Engineer: The binder covers a largely hydrophobic run of strands, with neighbouring helices and loops, on a SAM-dependent methyltransferase from Mycoplasmopsis cynos.

The target sequence, possibly just one domain, is: MSKIYVVGTPIGNLSDITIRALEILKNVPIIACEDTRVTQKLLDKYQIIGKKLITYNAFTEENYFIENNWLCFK

The starting 80-residue minibinder is: QNLKVAIRLDSDGTLRVTPVKDPDIEFVMPFPPKAPEKDRKKVKRKVGSAVIQVIRKILEEISDDDEFEIVIILNFKNLQ

Folding the sequences together gives this model.
Amino acid sequence: MSKIYVVGTPIGNLSDITIRALEILKNVPIIACEDTRVTQKLLDKYQIIGKKLITYNAFTEENYFIENNWLCFK
Amino acid sequence: QNLKVAIRLDSDGTLRVTPVKDPDIEFVMPFPPKAPEKDRKKVKRKVGSAVIQVIRKILEEISDDDEFEIVIILNFKNLQ
């Protein structure tokens, strides 16, 4: 079964990241982020290697609608 | 705060994401301790937008039956 982890990071990159979030970053092969340069600095600080980085656009909300308690996206 | 959601992809391409207690997705989110409820709604929409963008990219590269494991990093800059 596919697994998606969602990890929140505070502004000011690295001081508040949790141990659990670091464990996930170390054990998951693909990391999606807003800016690969920022994310790579985080990975370098914690000596995490071998990850595939992909990007998503954090500044554009996707269109959505609500149906029976579901957030729905096309 | 641990936010749990369920994700379903319909045959017409609609991705449905809802907050439930027993999801197929695990959330690890170090939330600011003073986030008001309006910011929680914004977080849900931000999560949904990120998730659908990422799933669309992954599904372009793998078949529907393949499994994947991915972590999505969210920046809470707009919630301060």

Analyst: All structures and binding outcomes here are computed, not measured. Each mutant is compared with the parent, the best binder so far.

Engineer: Is I73L+F76Y predicted to be the better binder?

Analyst: No, predicted comparable, so the parent stays. In the binder's fourth strand, L73 keeps the contacts with target L25 and I31 and adds V7 and T39. Loop residue Y76 lies against target G8 as phenylalanine does. Both conservative swaps seem to preserve the fit.

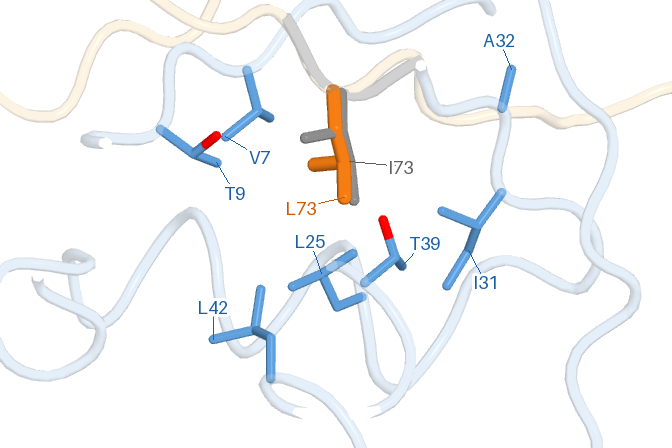
I73L near target V7, L25, I31 and T39, with the old side chain gray, the new one orange and target residues blue. Only one of the repeated predictions is pictured each time, with dashes for its possible hydrogen bonds; the text counts only contacts that most of the models share.

Engineer: Could E69R+I70Y give a tighter hold?

Analyst: No, a far looser predicted hold. In the parent's fourth strand, E69 hydrogen-bonds to target Y5, and I70 nestles among target I4, I30, A32 and I54. Tyrosine may overfill that space, but the mutant cannot be placed reliably, and neither swap can be singled out.

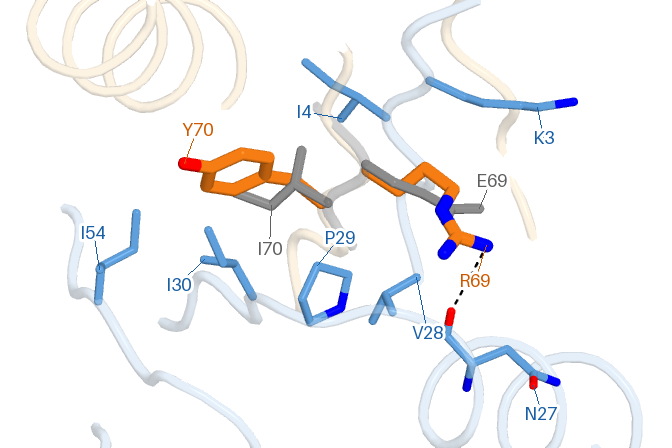
E69R+I70Y near target K3, I4, V28, I30 and I54.

Engineer: Should I73L alone be avoided?

Analyst: Not necessarily; it's predicted neutral, and isn't kept. Leucine retains the backbone bonds to target A32 and Y56 and also reaches V7, C33 and T39. Either aliphatic shape appears to fit.

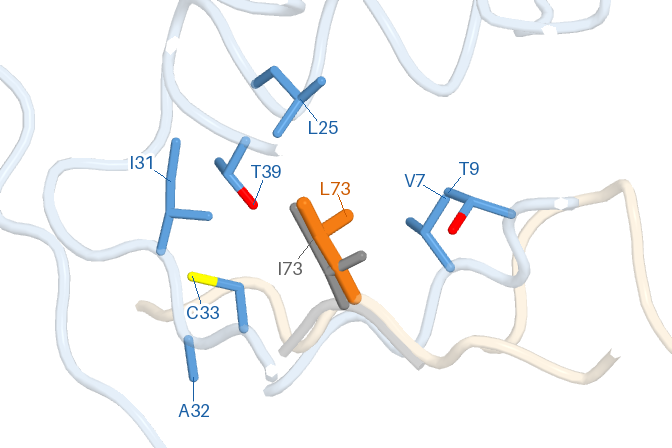
I73L among target V7, L25, I31, C33 and T39.

Engineer: Does E67D+I70V+L74I+N78Y make the binder stickier?

Analyst: Yes, predicted stickier, and it becomes the parent. The smaller V70 gives up target A32 and I54, while binder I58 picks up target I30 and I54. I74 keeps target V6 but leaves Y56. In the loops, D67 still holds target M1, and position 78 still has no lasting contact. Hydrophobic repacking may help, though no swap is isolated.

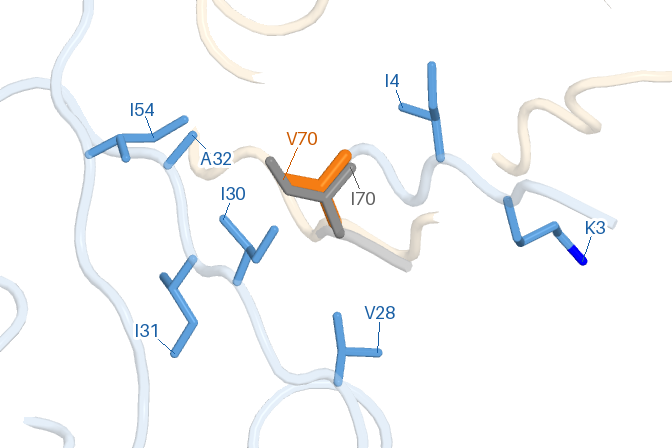
I70V near target I4, I30, A32 and I54.

Engineer: Is M29Y+V71L expected to bind better?

Analyst: No, predicted comparable, so it isn't adopted. Position 29, in the third strand, trades target G8 for T18. L71 still meets target Y5, V7, I24 and L25 but loses V28 and I31, so the extra bulk brings no evident benefit.

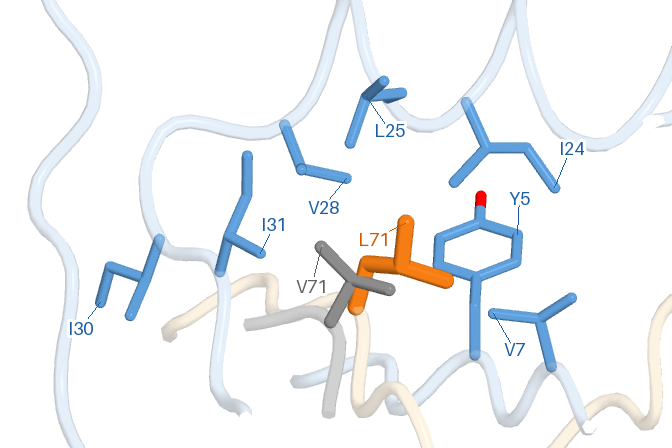
V71L among target Y5, V7, I24 and L25.

Engineer: Could E26Y+Q53K tighten the hold?

Analyst: No, the modelled hold stays similar. Y26 forfeits the third strand's salt bridges to target K3 and R20, while K53, on the binder's helix, adds hydrogen bonds to target T60. Loss and gain may cancel.

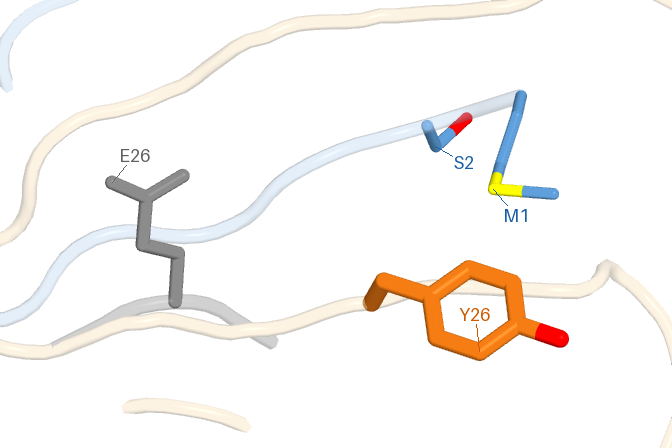
E26Y near target M1 and S2, with the old binder laid onto the new pose.

Engineer: Should A6L be avoided?

Analyst: Not necessarily; the prediction is neutral, and the parent stands. A6, in the first strand, only grazes target W70. Leucine rests against that ring, but other contacts disappear, including binder T18's with the same tryptophan.

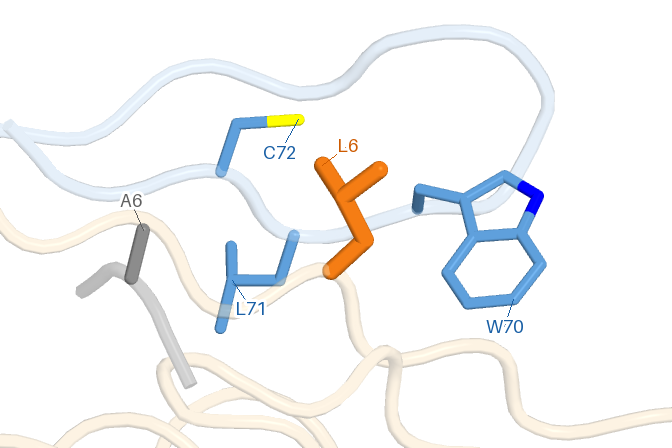
A6L near target W70, L71 and C72, with the old binder laid onto the new pose.

Engineer: Does V28E+P30V make it stickier?

Analyst: Yes, predicted stickier, and both swaps carry forward. The third strand slides by two residues. E28 takes over binder E26's salt bridges to target K3 and R20. V30 inherits binder V28's place against target V7, R20, A21 and I24, and pairs with the backbone of target V6 and G8. Proline, which has no stable contact there, lacks an amide hydrogen, so replacing it plausibly allows this pairing.

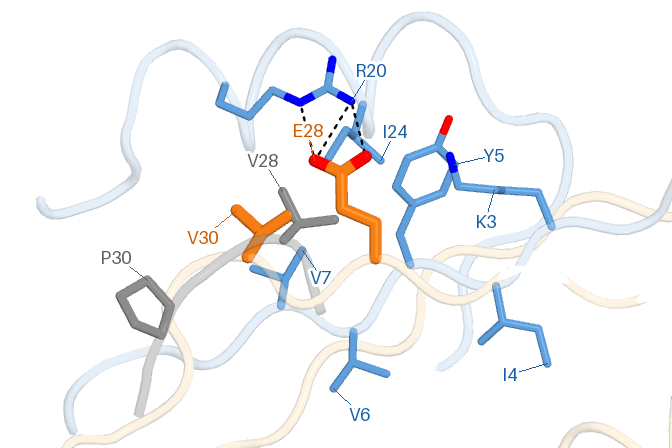
V28E+P30V near target K3, V7, R20 and I24, with the old binder laid onto the new pose.

Engineer: Is I7V+S49N+A50I+D67E predicted to bind better?

Analyst: No, predicted comparable, so the parent remains. On the helix, N49 adds contact with target E61 and a bond to the backbone of target E62. V7, I50 and E67 simply keep their respective target partners, L71, Y56 and M1.

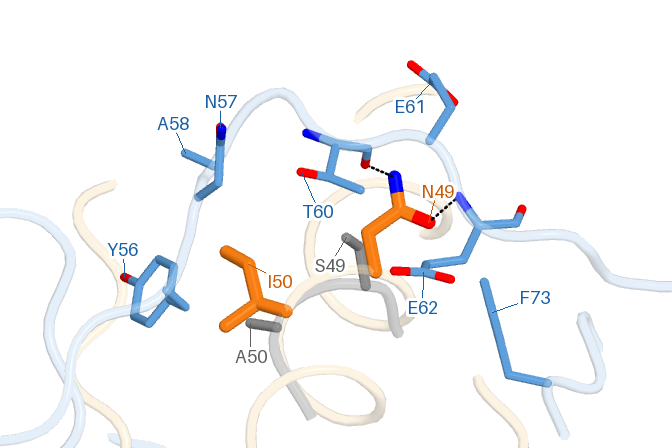
S49N+A50I near target Y56, T60, E61 and E62.

Engineer: Could V30L give a tighter hold?

Analyst: Yes, a tighter predicted hold, making this the parent. Leucine keeps the backbone pairing and meets target V7, R20 and I24, perhaps filling that patch better with its longer reach. Elsewhere, the binder's second strand replaces its first alongside target F73, and binder R16 forms a salt bridge with target E67, so the gain may not be purely local.

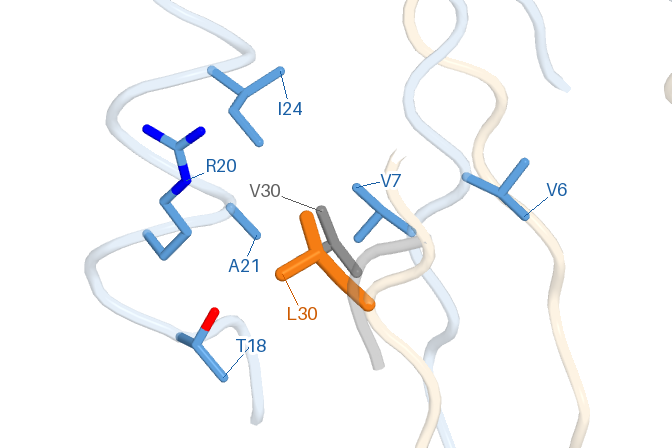
V30L near target V7, R20, A21 and I24.

Engineer: Should E69S be avoided?

Analyst: Yes, predicted binding drops, so E69 stays. Both side chains only brush target K3, V28, P29 and I30, and these contacts don't explain the loss.

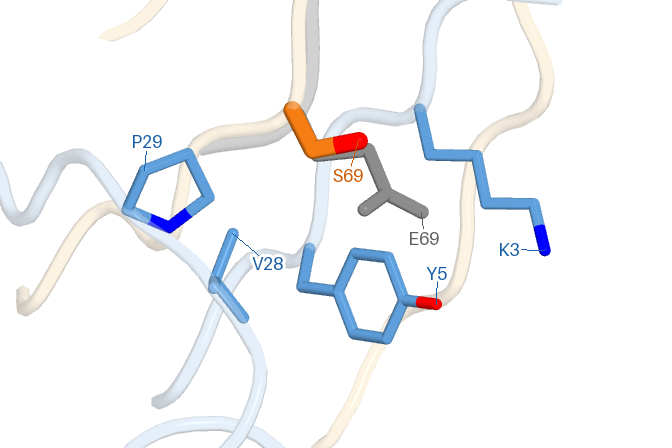
E69S near target K3, Y5, V28 and P29.

Engineer: Does E28L+F68D make the binder stickier?

Analyst: No, predicted far less sticky. L28 keeps its backbone pairing but loses the salt bridge to target R20. In the fourth strand, D68 loses phenylalanine's packing against target S2 and I4 and its pairing with K3. Either loss could matter.

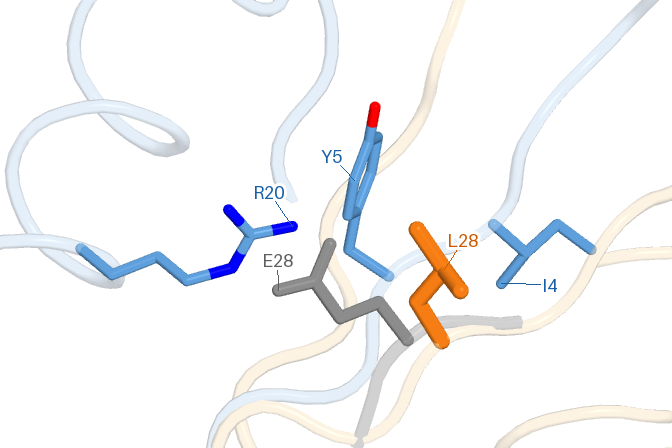
E28L near target I4, Y5 and R20.

Engineer: Is L30Q expected to be the better binder?

Analyst: No, predicted worse. Glutamine keeps the backbone bonds but leaves target V7 and I24, suggesting that this patch prefers a nonpolar side chain. The binder's first strand also displaces its second at target F73.

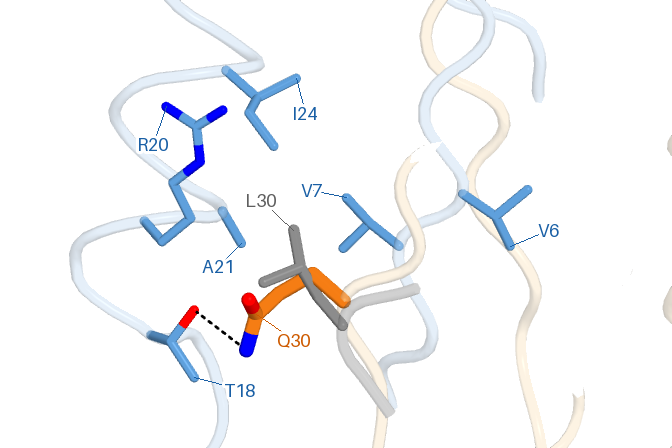
L30Q near target V7, R20, A21 and I24.

Engineer: Could V17T+K57Y tighten the hold?

Analyst: No, the computed hold is looser. In the second strand, T17 loses valine's pairing with target L71 and its contact with F73. On the helix, Y57 exchanges hydrogen bonds to target T55 for packing against K52 and I54. The two effects can't be separated.

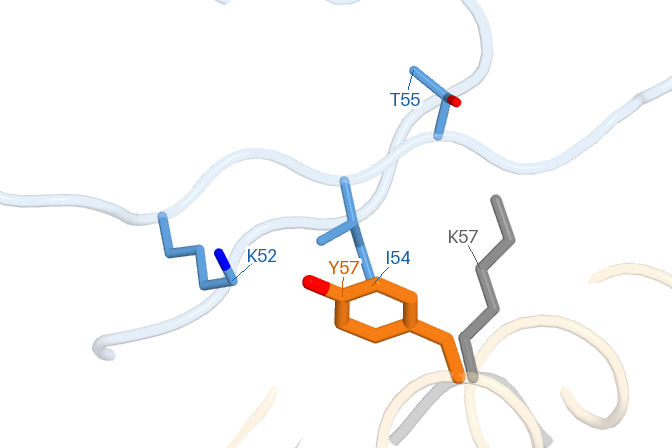
K57Y near target K52, I54 and T55.

Engineer: Should F27I+A50I be avoided?

Analyst: No, it boosts predicted binding and becomes the parent. I27 still touches target I4, and I50 target Y56. Isoleucine may suit the third strand through its branching, and on the helix it offers more hydrophobic surface than alanine. A50I also appears in an earlier neutral mutant, but neither swap is tested alone.

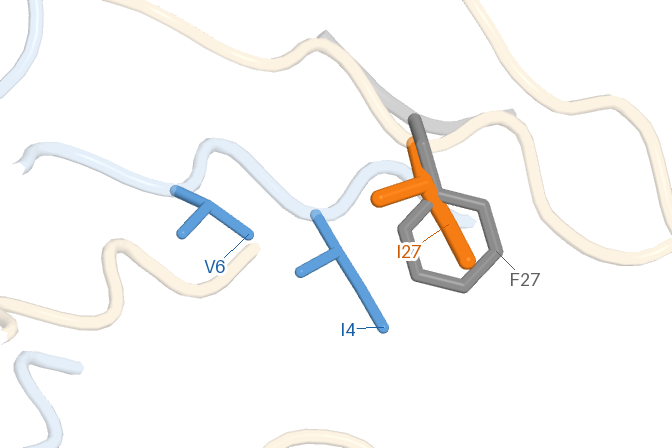
F27I near target I4 and V6.

Engineer: Does L30I+I55A+E69P+F76K make it stickier?

Analyst: No, predicted much less sticky. I30 loses the backbone bond to target G8, and A55 no longer reaches target I4 from the helix. P69 touches target P29 but may distort the fourth strand, as nearby binder D67 lets go of target M1. K76 keeps the old contacts. No single cause is established.

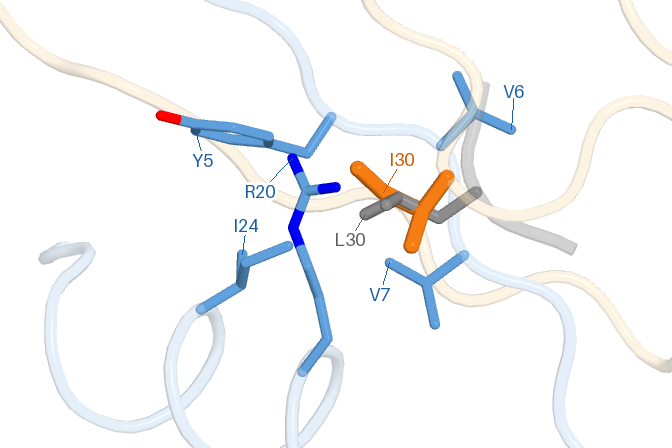
L30I near target Y5, V7, R20 and I24.

Engineer: Is S49N+E61L+V71A+I73L predicted to bind better?

Analyst: No, predicted comparable, so it isn't kept. A71 retains its backbone bonds but loses valine's packing, including target V7 and L25. L73 picks up those two, L61 reaches target K52, and N49 adds target E61, which may together compensate.

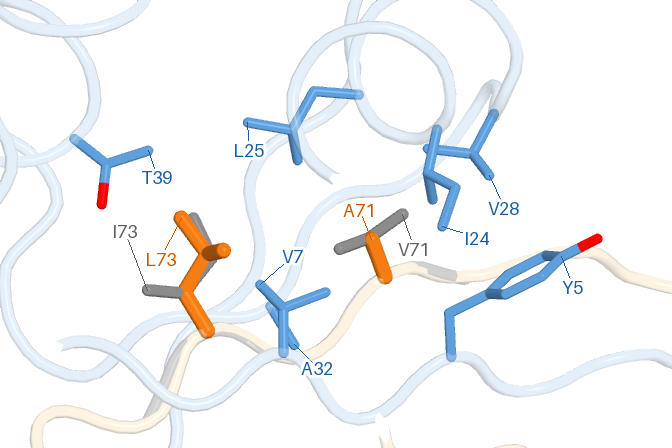
V71A+I73L among target Y5, V7, I24 and L25.

Engineer: Could K4I+S49N give a tighter hold?

Analyst: No, a far looser predicted hold. Binder I4 settles against target F65 and K74, whereas lysine has no regular partner, and the first strand displaces the second at target F73. N49 makes the same contacts as in two neutral mutants, so suspicion falls on K4I, without proof.

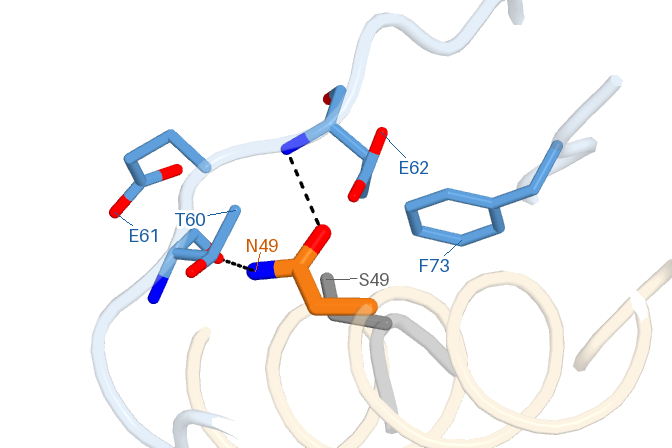
S49N near target T60, E61, E62 and F73.

Engineer: Which design comes out best overall?

Analyst: The one carrying F27I+V28E+P30L+A50I+E67D+I70V+L74I+N78Y. It is predicted to bind far better than the start, with a confidently modelled interface.

Its sequence is: QNLKVAIRLDSDGTLRVTPVKDPDIEIEMLFPPKAPEKDRKKVKRKVGSIVIQVIRKILEEISDDDDFEVVIIINFKYLQ

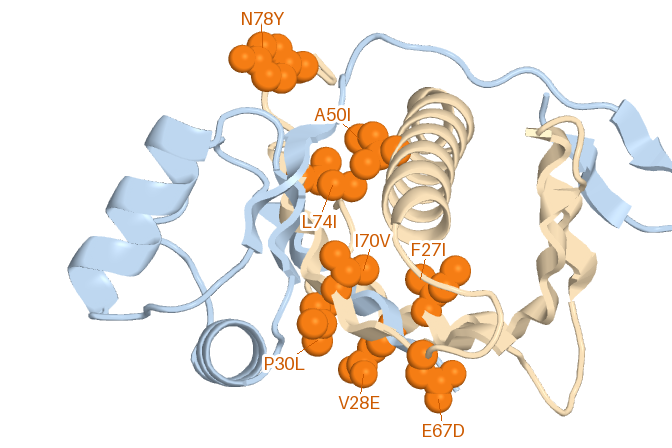
The whole final complex, with the target pale blue, the binder pale orange and side chains that differ from the start as orange spheres.

Engineer: What does this target want from a binder?

Analyst: The predictions favor backbone pairing on both sides of the target's first strand, supplied by the binder's third and fourth strands. On the third, they favor glutamate at 28 facing target R20, and leucine at 30, over valine or glutamine, beside target V7. On the fourth, they favor F68 against target I4 and aliphatic residues from 70 to 74, with some latitude at 71 and 73.

The favored helix sets I50 against target Y56, I55 against target I4, and K57 within hydrogen-bonding reach of target T55. The second strand pairs with target L71 and F73, with binder R16 opposite target E67.

The predictions argue against L30Q and E69S individually. On evidence from combined swaps only, they also discourage aspartate at 68, proline or arginine at 69, a large ring at 70, isoleucine at 4, and losing the contacts made by binder V17, E28, I55 or K57.